The target is a DUF433 domain-containing protein from Planctomycetia. Its binding site spans a glycine-rich loop at G20 to G23, a stretch from R32 to Q45, a loop bearing Y56 and Y57, a helix presenting E86, F89, I90, M93 and R94, and a tail containing P98, P99 and Y100.

Target sequence: MSTEPRTPHTKFAHIAATPGIVGGEPRVSGTRIRVRDVVAVRDLQAATPEEIATIYYPHLSLAQVYAALAYYEDHRQEIDSLKEEEATFIADMRRSKPPYLDVGEGE

The starting binder was a helical miniprotein of 74 residues: NIIEILKEFLEMIKKENPKLARFLNIFIGFLELYEEGIPSLVYSEEETELILDYFVSSYISLKKKKKKKKKKKQ

Predicted starting complex, target first:
Amino acid sequence: MSTEPRTPHTKFAHIAATPGIVGGEPRVSGTRIRVRDVVAVRDLQAATPEEIATIYYPHLSLAQVYAALAYYEDHRQEIDSLKEEEATFIADMRRSKPPYLDVGEGE
Amino acid sequence: NIIEILKEFLEMIKKENPKLARFLNIFIGFLELYEEGIPSLVYSEEETELILDYFVSSYISLKKKKKKKKKKKQ
Repeated sequence: MSTEPRTPHTKFAHIAATPGIVGGEPRVSGTRIRVRDVVAVRDLQAATPEEIATIYYPHLSLAQVYAALAYYEDHRQEIDSLKEEEATFIADMRRSKPPYLDVGEGE
Repeated sequence: NIIEILKEFLEMIKKENPKLARFLNIFIGFLELYEEGIPSLVYSEEETELILDYFVSSYISLKKKKKKKKKKKQ
């Protein structure tokens, strides 16, 4: 039987997803650094976790960096879908006029 | 201050256009990190300019529409 609610401290200290904070994307808890941001630095800069935690995001612990990378490996489809959704939105911005332009002129 | 303008726009649209508001919220977070000197490589310089222009233009248009309606009542 599930006992009284008690959330492990360390589990919530690393990765969180909160509506209204960076679009609700998975992020390093207590920061605006998304899991996608950590993965992007790793891939685009060929950075090690140690370099991420010392050079790029020195306010993150090494444990937080590893948690973000591990989260990505366990949730690749979720994170990659967020990347594609955003890429689609940006592509639409290139082809569309901004919203709320005068309808008679913005056709 | 551009971040303050975008936060105002976010409040103006978040009920009417929640999908657009979600992306604007993400972009505001990116700008705040940039202002703090924390690198983010998710958007290129060109993409950043595109997104910024898109939202700023939208904000200005919405504000102008409200002013235009007030003038016609006179």

All structures and binding effects described here were computed, not measured. Each variant was compared with the baseline, the best design up to that point, and substitutions always refer to the binder.

L50F changed a leucine in the binder's third helix that rested against target M93 and R94. The predicted strength of binding grew, and the variant became the baseline. Phenylalanine kept both partners, although binder R22 lost a salt bridge to target E85 and binder I51 left target M93. The broader ring may have covered the methionine and the arginine's aliphatic stem more fully.

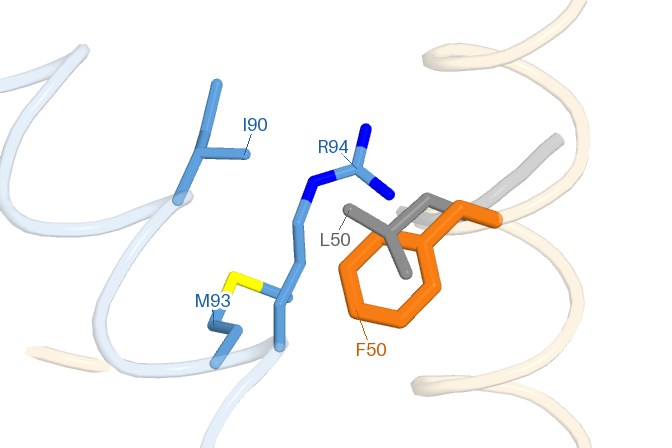
L50F beside target I90, M93 and R94, with the old side chain gray, the new one orange and target residues blue. These views use one predicted model apiece and draw its polar contacts as dashes; the text goes by what most predictions agree on, which may be fewer bonds.

F23Y/L41F/S61N altered three sites: binder F23 lay against target E86, F89, I90 and M93, binder L41 against target V41, L44 and Q45, and binder S61 against target Y100 and L101. Modelled binding was higher, and all three substitutions were carried forward. The tyrosine retained only E86 and F89, the phenylalanine exchanged L44 for Y56, and the asparagine added hydrogen bonds to the backbone of target P98 and P99. Aromatic packing and backbone recognition were both plausible contributors, but their shares could not be separated.

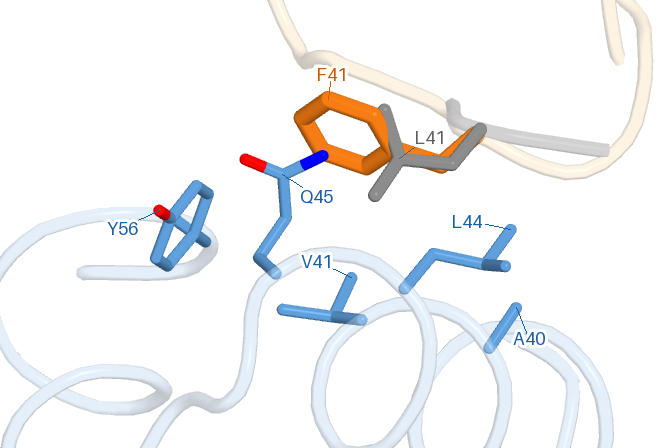
L41F with target A40, V41, L44, Q45 and Y56.

N25D replaced a second-helix asparagine that hydrogen-bonded to the backbone of target G20, V22 and G23. Predicted recognition was poorer than in the baseline. Aspartate kept the bonds to V22 and G23 but lost G20, probably because a carboxylate cannot donate a hydrogen bond as an amide can.

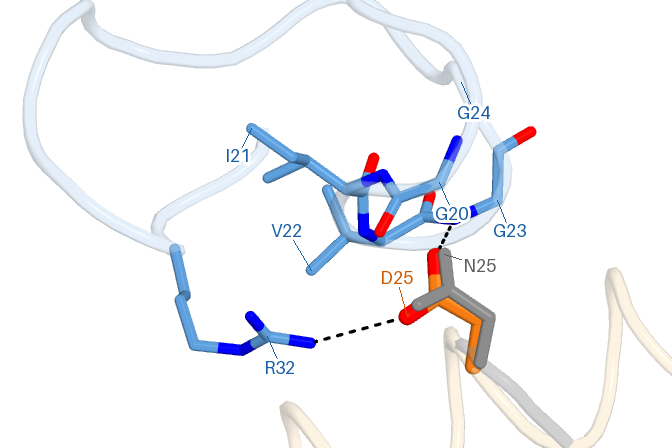
N25D at the target loop from G20 to G24.

E16L exchanged a loop glutamate that formed a hydrogen bond with target Y100. The computed strength of binding shrank. Leucine found no stable partner, and binder F9 and I13 also parted from Y100, suggesting that the polar contact had helped to seat the tyrosine against the first helix.

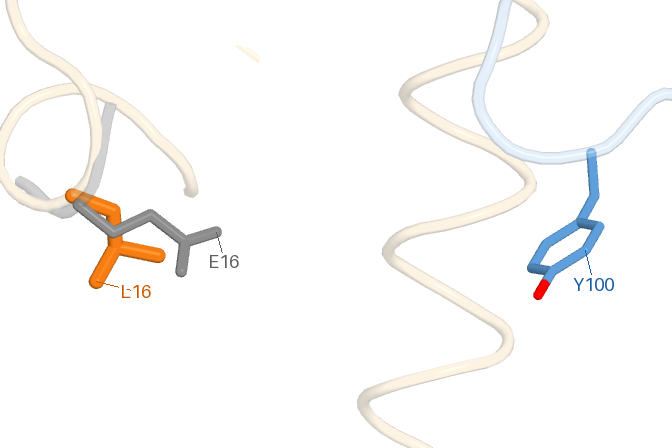
E16L near target Y100.

In Y23F/E36M/F50R, the outgoing tyrosine touched target E86 and F89, the glutamate paired with target R32, and the phenylalanine covered target M93 and R94. Predicted binding was much lower. Position 23 kept its partners and added E85, but methionine made no lasting contact, and arginine abandoned M93 while placing positive charge beside R94. The salt bridge from binder E46 to R94 also disappeared. Repulsion and lost ion pairs were likely causes, though no substitution could be blamed alone.

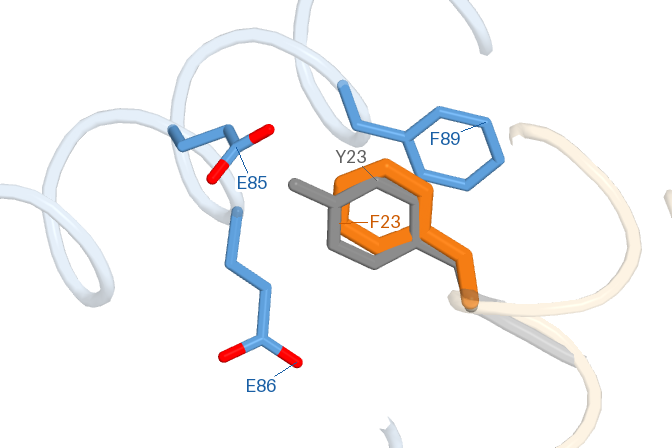
Y23F with target E85, E86 and F89.

E36Y changed only the glutamate that formed a salt bridge with target R32. Modelled recognition fell below that of the baseline. Like methionine before it, tyrosine held no persistent contact, so the position appeared to contribute through charge, which a neutral side chain could not supply.

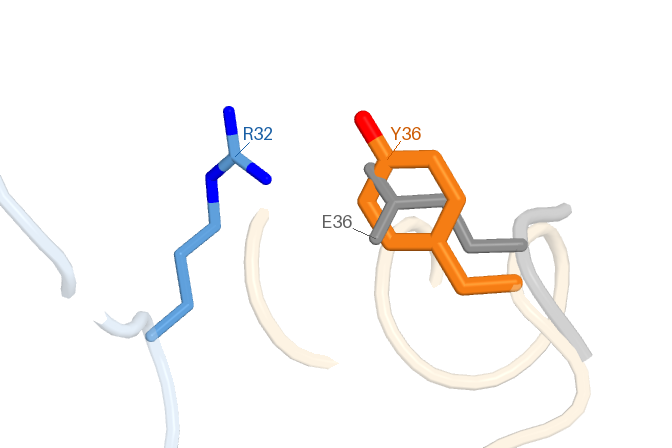
E36Y near target R32.

K65L replaced a third-helix lysine that only grazed target Y100 and D102. The predicted strength of binding persisted, and the baseline was retained. Leucine merely brushed Y100, consistent with a peripheral position.

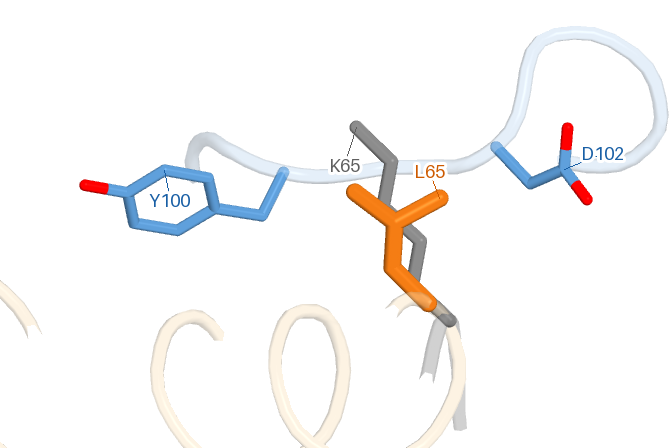
K65L with target Y100 and D102.

R22K shortened an arginine that lay against target G23 and hydrogen-bonded to its backbone. Computed binding was about steady, and arginine stayed. Lysine made only glancing contact with target G23, L82 and E85, which suggested that the hydrogen bond was dispensable, at least with a flexible cation in place.

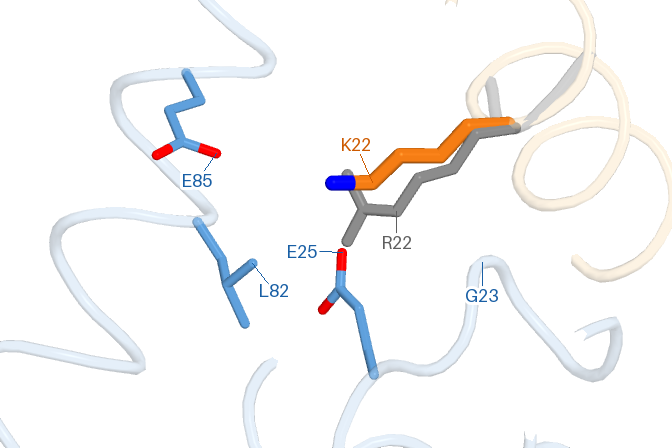
R22K with target G23, E25, L82 and E85.

R22H/I26N/F41K changed the same arginine at target G23, an isoleucine against target V22 and G23, and the phenylalanine against target V41, Q45 and Y56. Predicted recognition was far poorer than in the baseline. Histidine still touched G23, but asparagine only skimmed the loop, lysine kept Q45 alone, and binder N25 lost its bonds to V22 and G23. Making two hydrophobic positions polar probably loosened both patches, although the individual effects were unresolved.

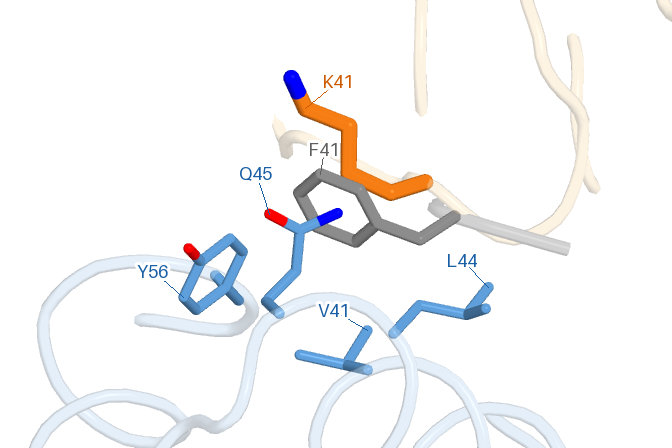
F41K with target V41, L44, Q45 and Y56.

R22W put tryptophan in place of the arginine bonded to target G23. The modelled strength of binding declined. Tryptophan preserved that hydrogen bond and added packing against target L82 and E85, so the contacts did not explain the loss. A positive charge, shared by arginine and lysine, may have suited this acidic neighborhood better.

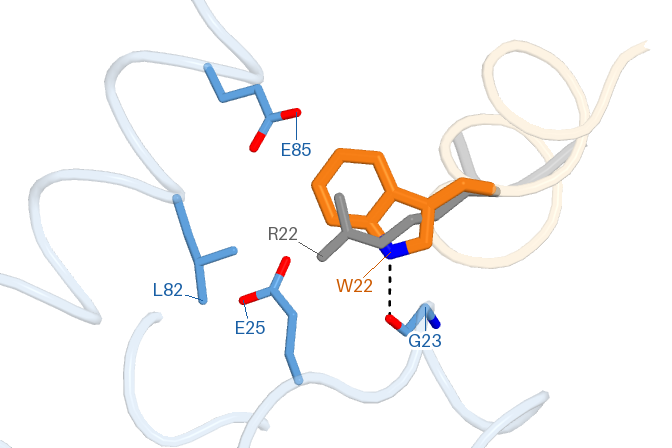
R22W with target G23, E25, L82 and E85.

I26E altered just the isoleucine that packed against target V22 and G23. Binding was predicted to be much lower. Glutamate gave up that packing and sat near the like charges of target E25 and E86, while binder R22 lost its bond to G23. The site evidently favored a nonpolar side chain, with repulsion probably adding to the cost.

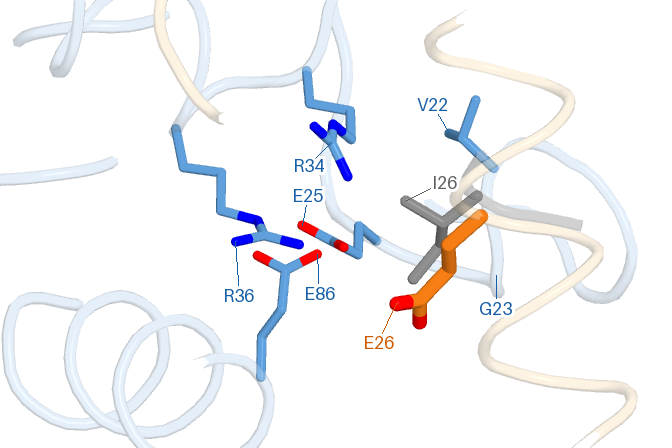
I26E with target V22, G23, E25, R34, R36 and E86.

K19M/E32R/S40D replaced a lysine resting on target F89, a glutamate paired with target R32, and a loop serine in faint contact with target D37 and Y57. Computed recognition was far poorer than in the baseline. Methionine kept F89, aspartate had no steady partner, and binder P39 separated from target Y56 and Y57. The new arginine faced target R32, making charge reversal the most obvious suspect, though it was not tested alone.

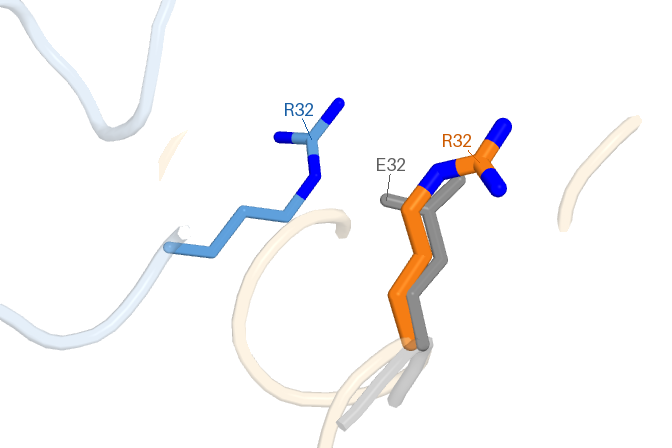
Binder E32R opposite target R32.

Y54W enlarged a third-helix ring that contacted target M93, P98 and P99. The predicted strength of binding was essentially unchanged, and tyrosine was kept. Tryptophan retained all three partners and added a hydrogen bond to the M93 backbone. Either ring apparently supplied the packing that mattered.

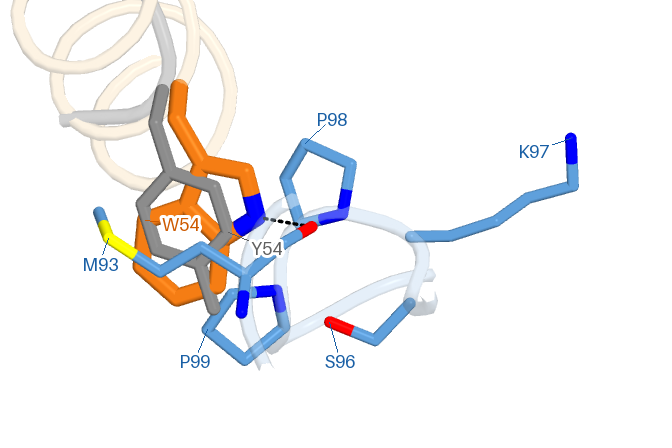
Y54W with target M93 and S96 to P99.

V42A trimmed a loop valine that pressed against target D37. Modelled binding was higher, and this variant became the baseline. Alanine made only slight contact with target R34 and D37, so no new interaction accounted for the gain. The smaller group may have relieved crowding or left the aspartate better hydrated.

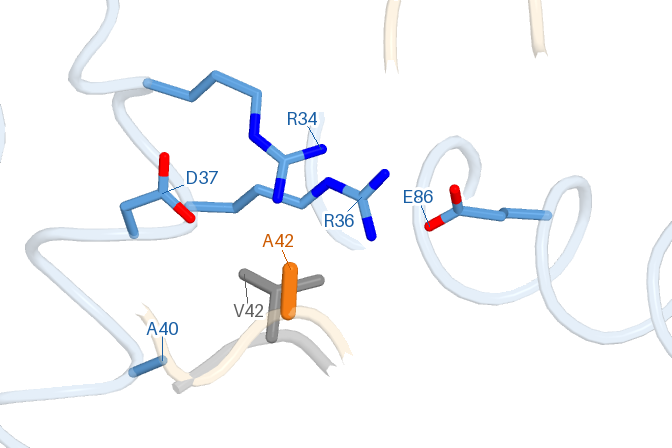
V42A with target R34, R36, D37, A40 and E86.

L20M changed a second-helix leucine that leaned on target F89. Predicted recognition was about equal to that of the baseline, which was kept. Methionine reached target P99 as well as F89, but the two nonpolar side chains seemed interchangeable.

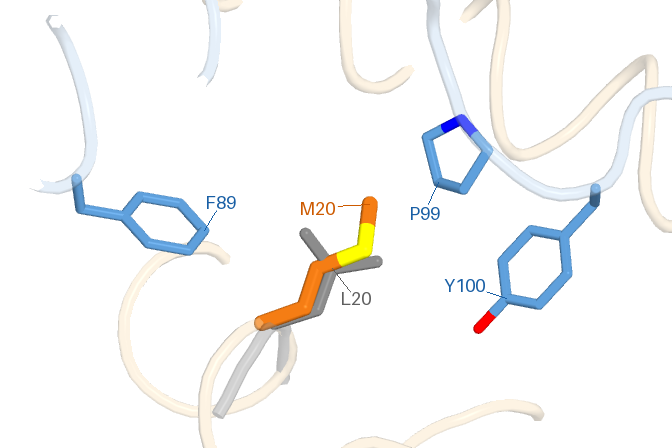
L20M with target F89, P99 and Y100.

S58I replaced a third-helix serine lying against target P99. The computed strength of binding shrank. Isoleucine still touched P99, but binder F9 and I13 lost target Y100, and binder N61 lost target L101. The branched side chain may have nudged the target's tail out of position.

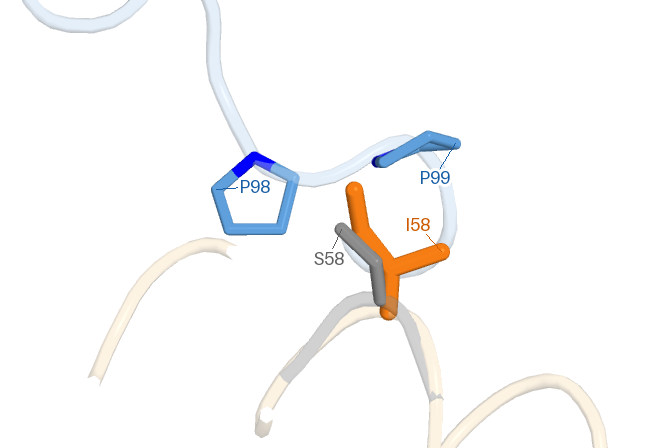
S58I with target P98 and P99.

The best design carried F23Y/L41F/V42A/L50F/S61N. It was predicted to bind far better than the starting design, with a confidently modelled interface.

Final sequence: NIIEILKEFLEMIKKENPKLARYLNIFIGFLELYEEGIPSFAYSEEETEFILDYFVSSYINLKKKKKKKKKKKQ

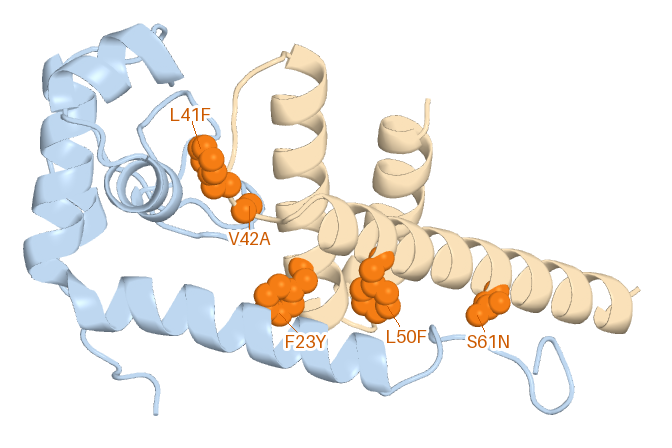
The final complex, with the target pale blue, the binder pale orange and the substituted side chains as orange spheres.

Overall, the predictions favored a binder with nonpolar packing at separate patches: I26 against target V22 and G23, F50 against target M93 and R94, and an aromatic residue at 54 against target M93, P98 and P99. Binder Y23, F41 and N61, meeting target F89, Y56 and the tail backbone respectively, were supported as a group. Polar recognition called for an amide at binder 25 to engage the glycine-rich loop, and glutamate at 16 near target Y100 and at 32 and 36 near target R32, although E16 and E36 made no steady contact in the final model. Small side chains were preferred at binder 42 and 58, and arginine or lysine at 22, while 20 and 65 tolerated the changes tried. The models argued against acids at binder 25 and 26, tryptophan at 22 and, on the evidence of combined substitutions, positive charges facing target R32 or R94.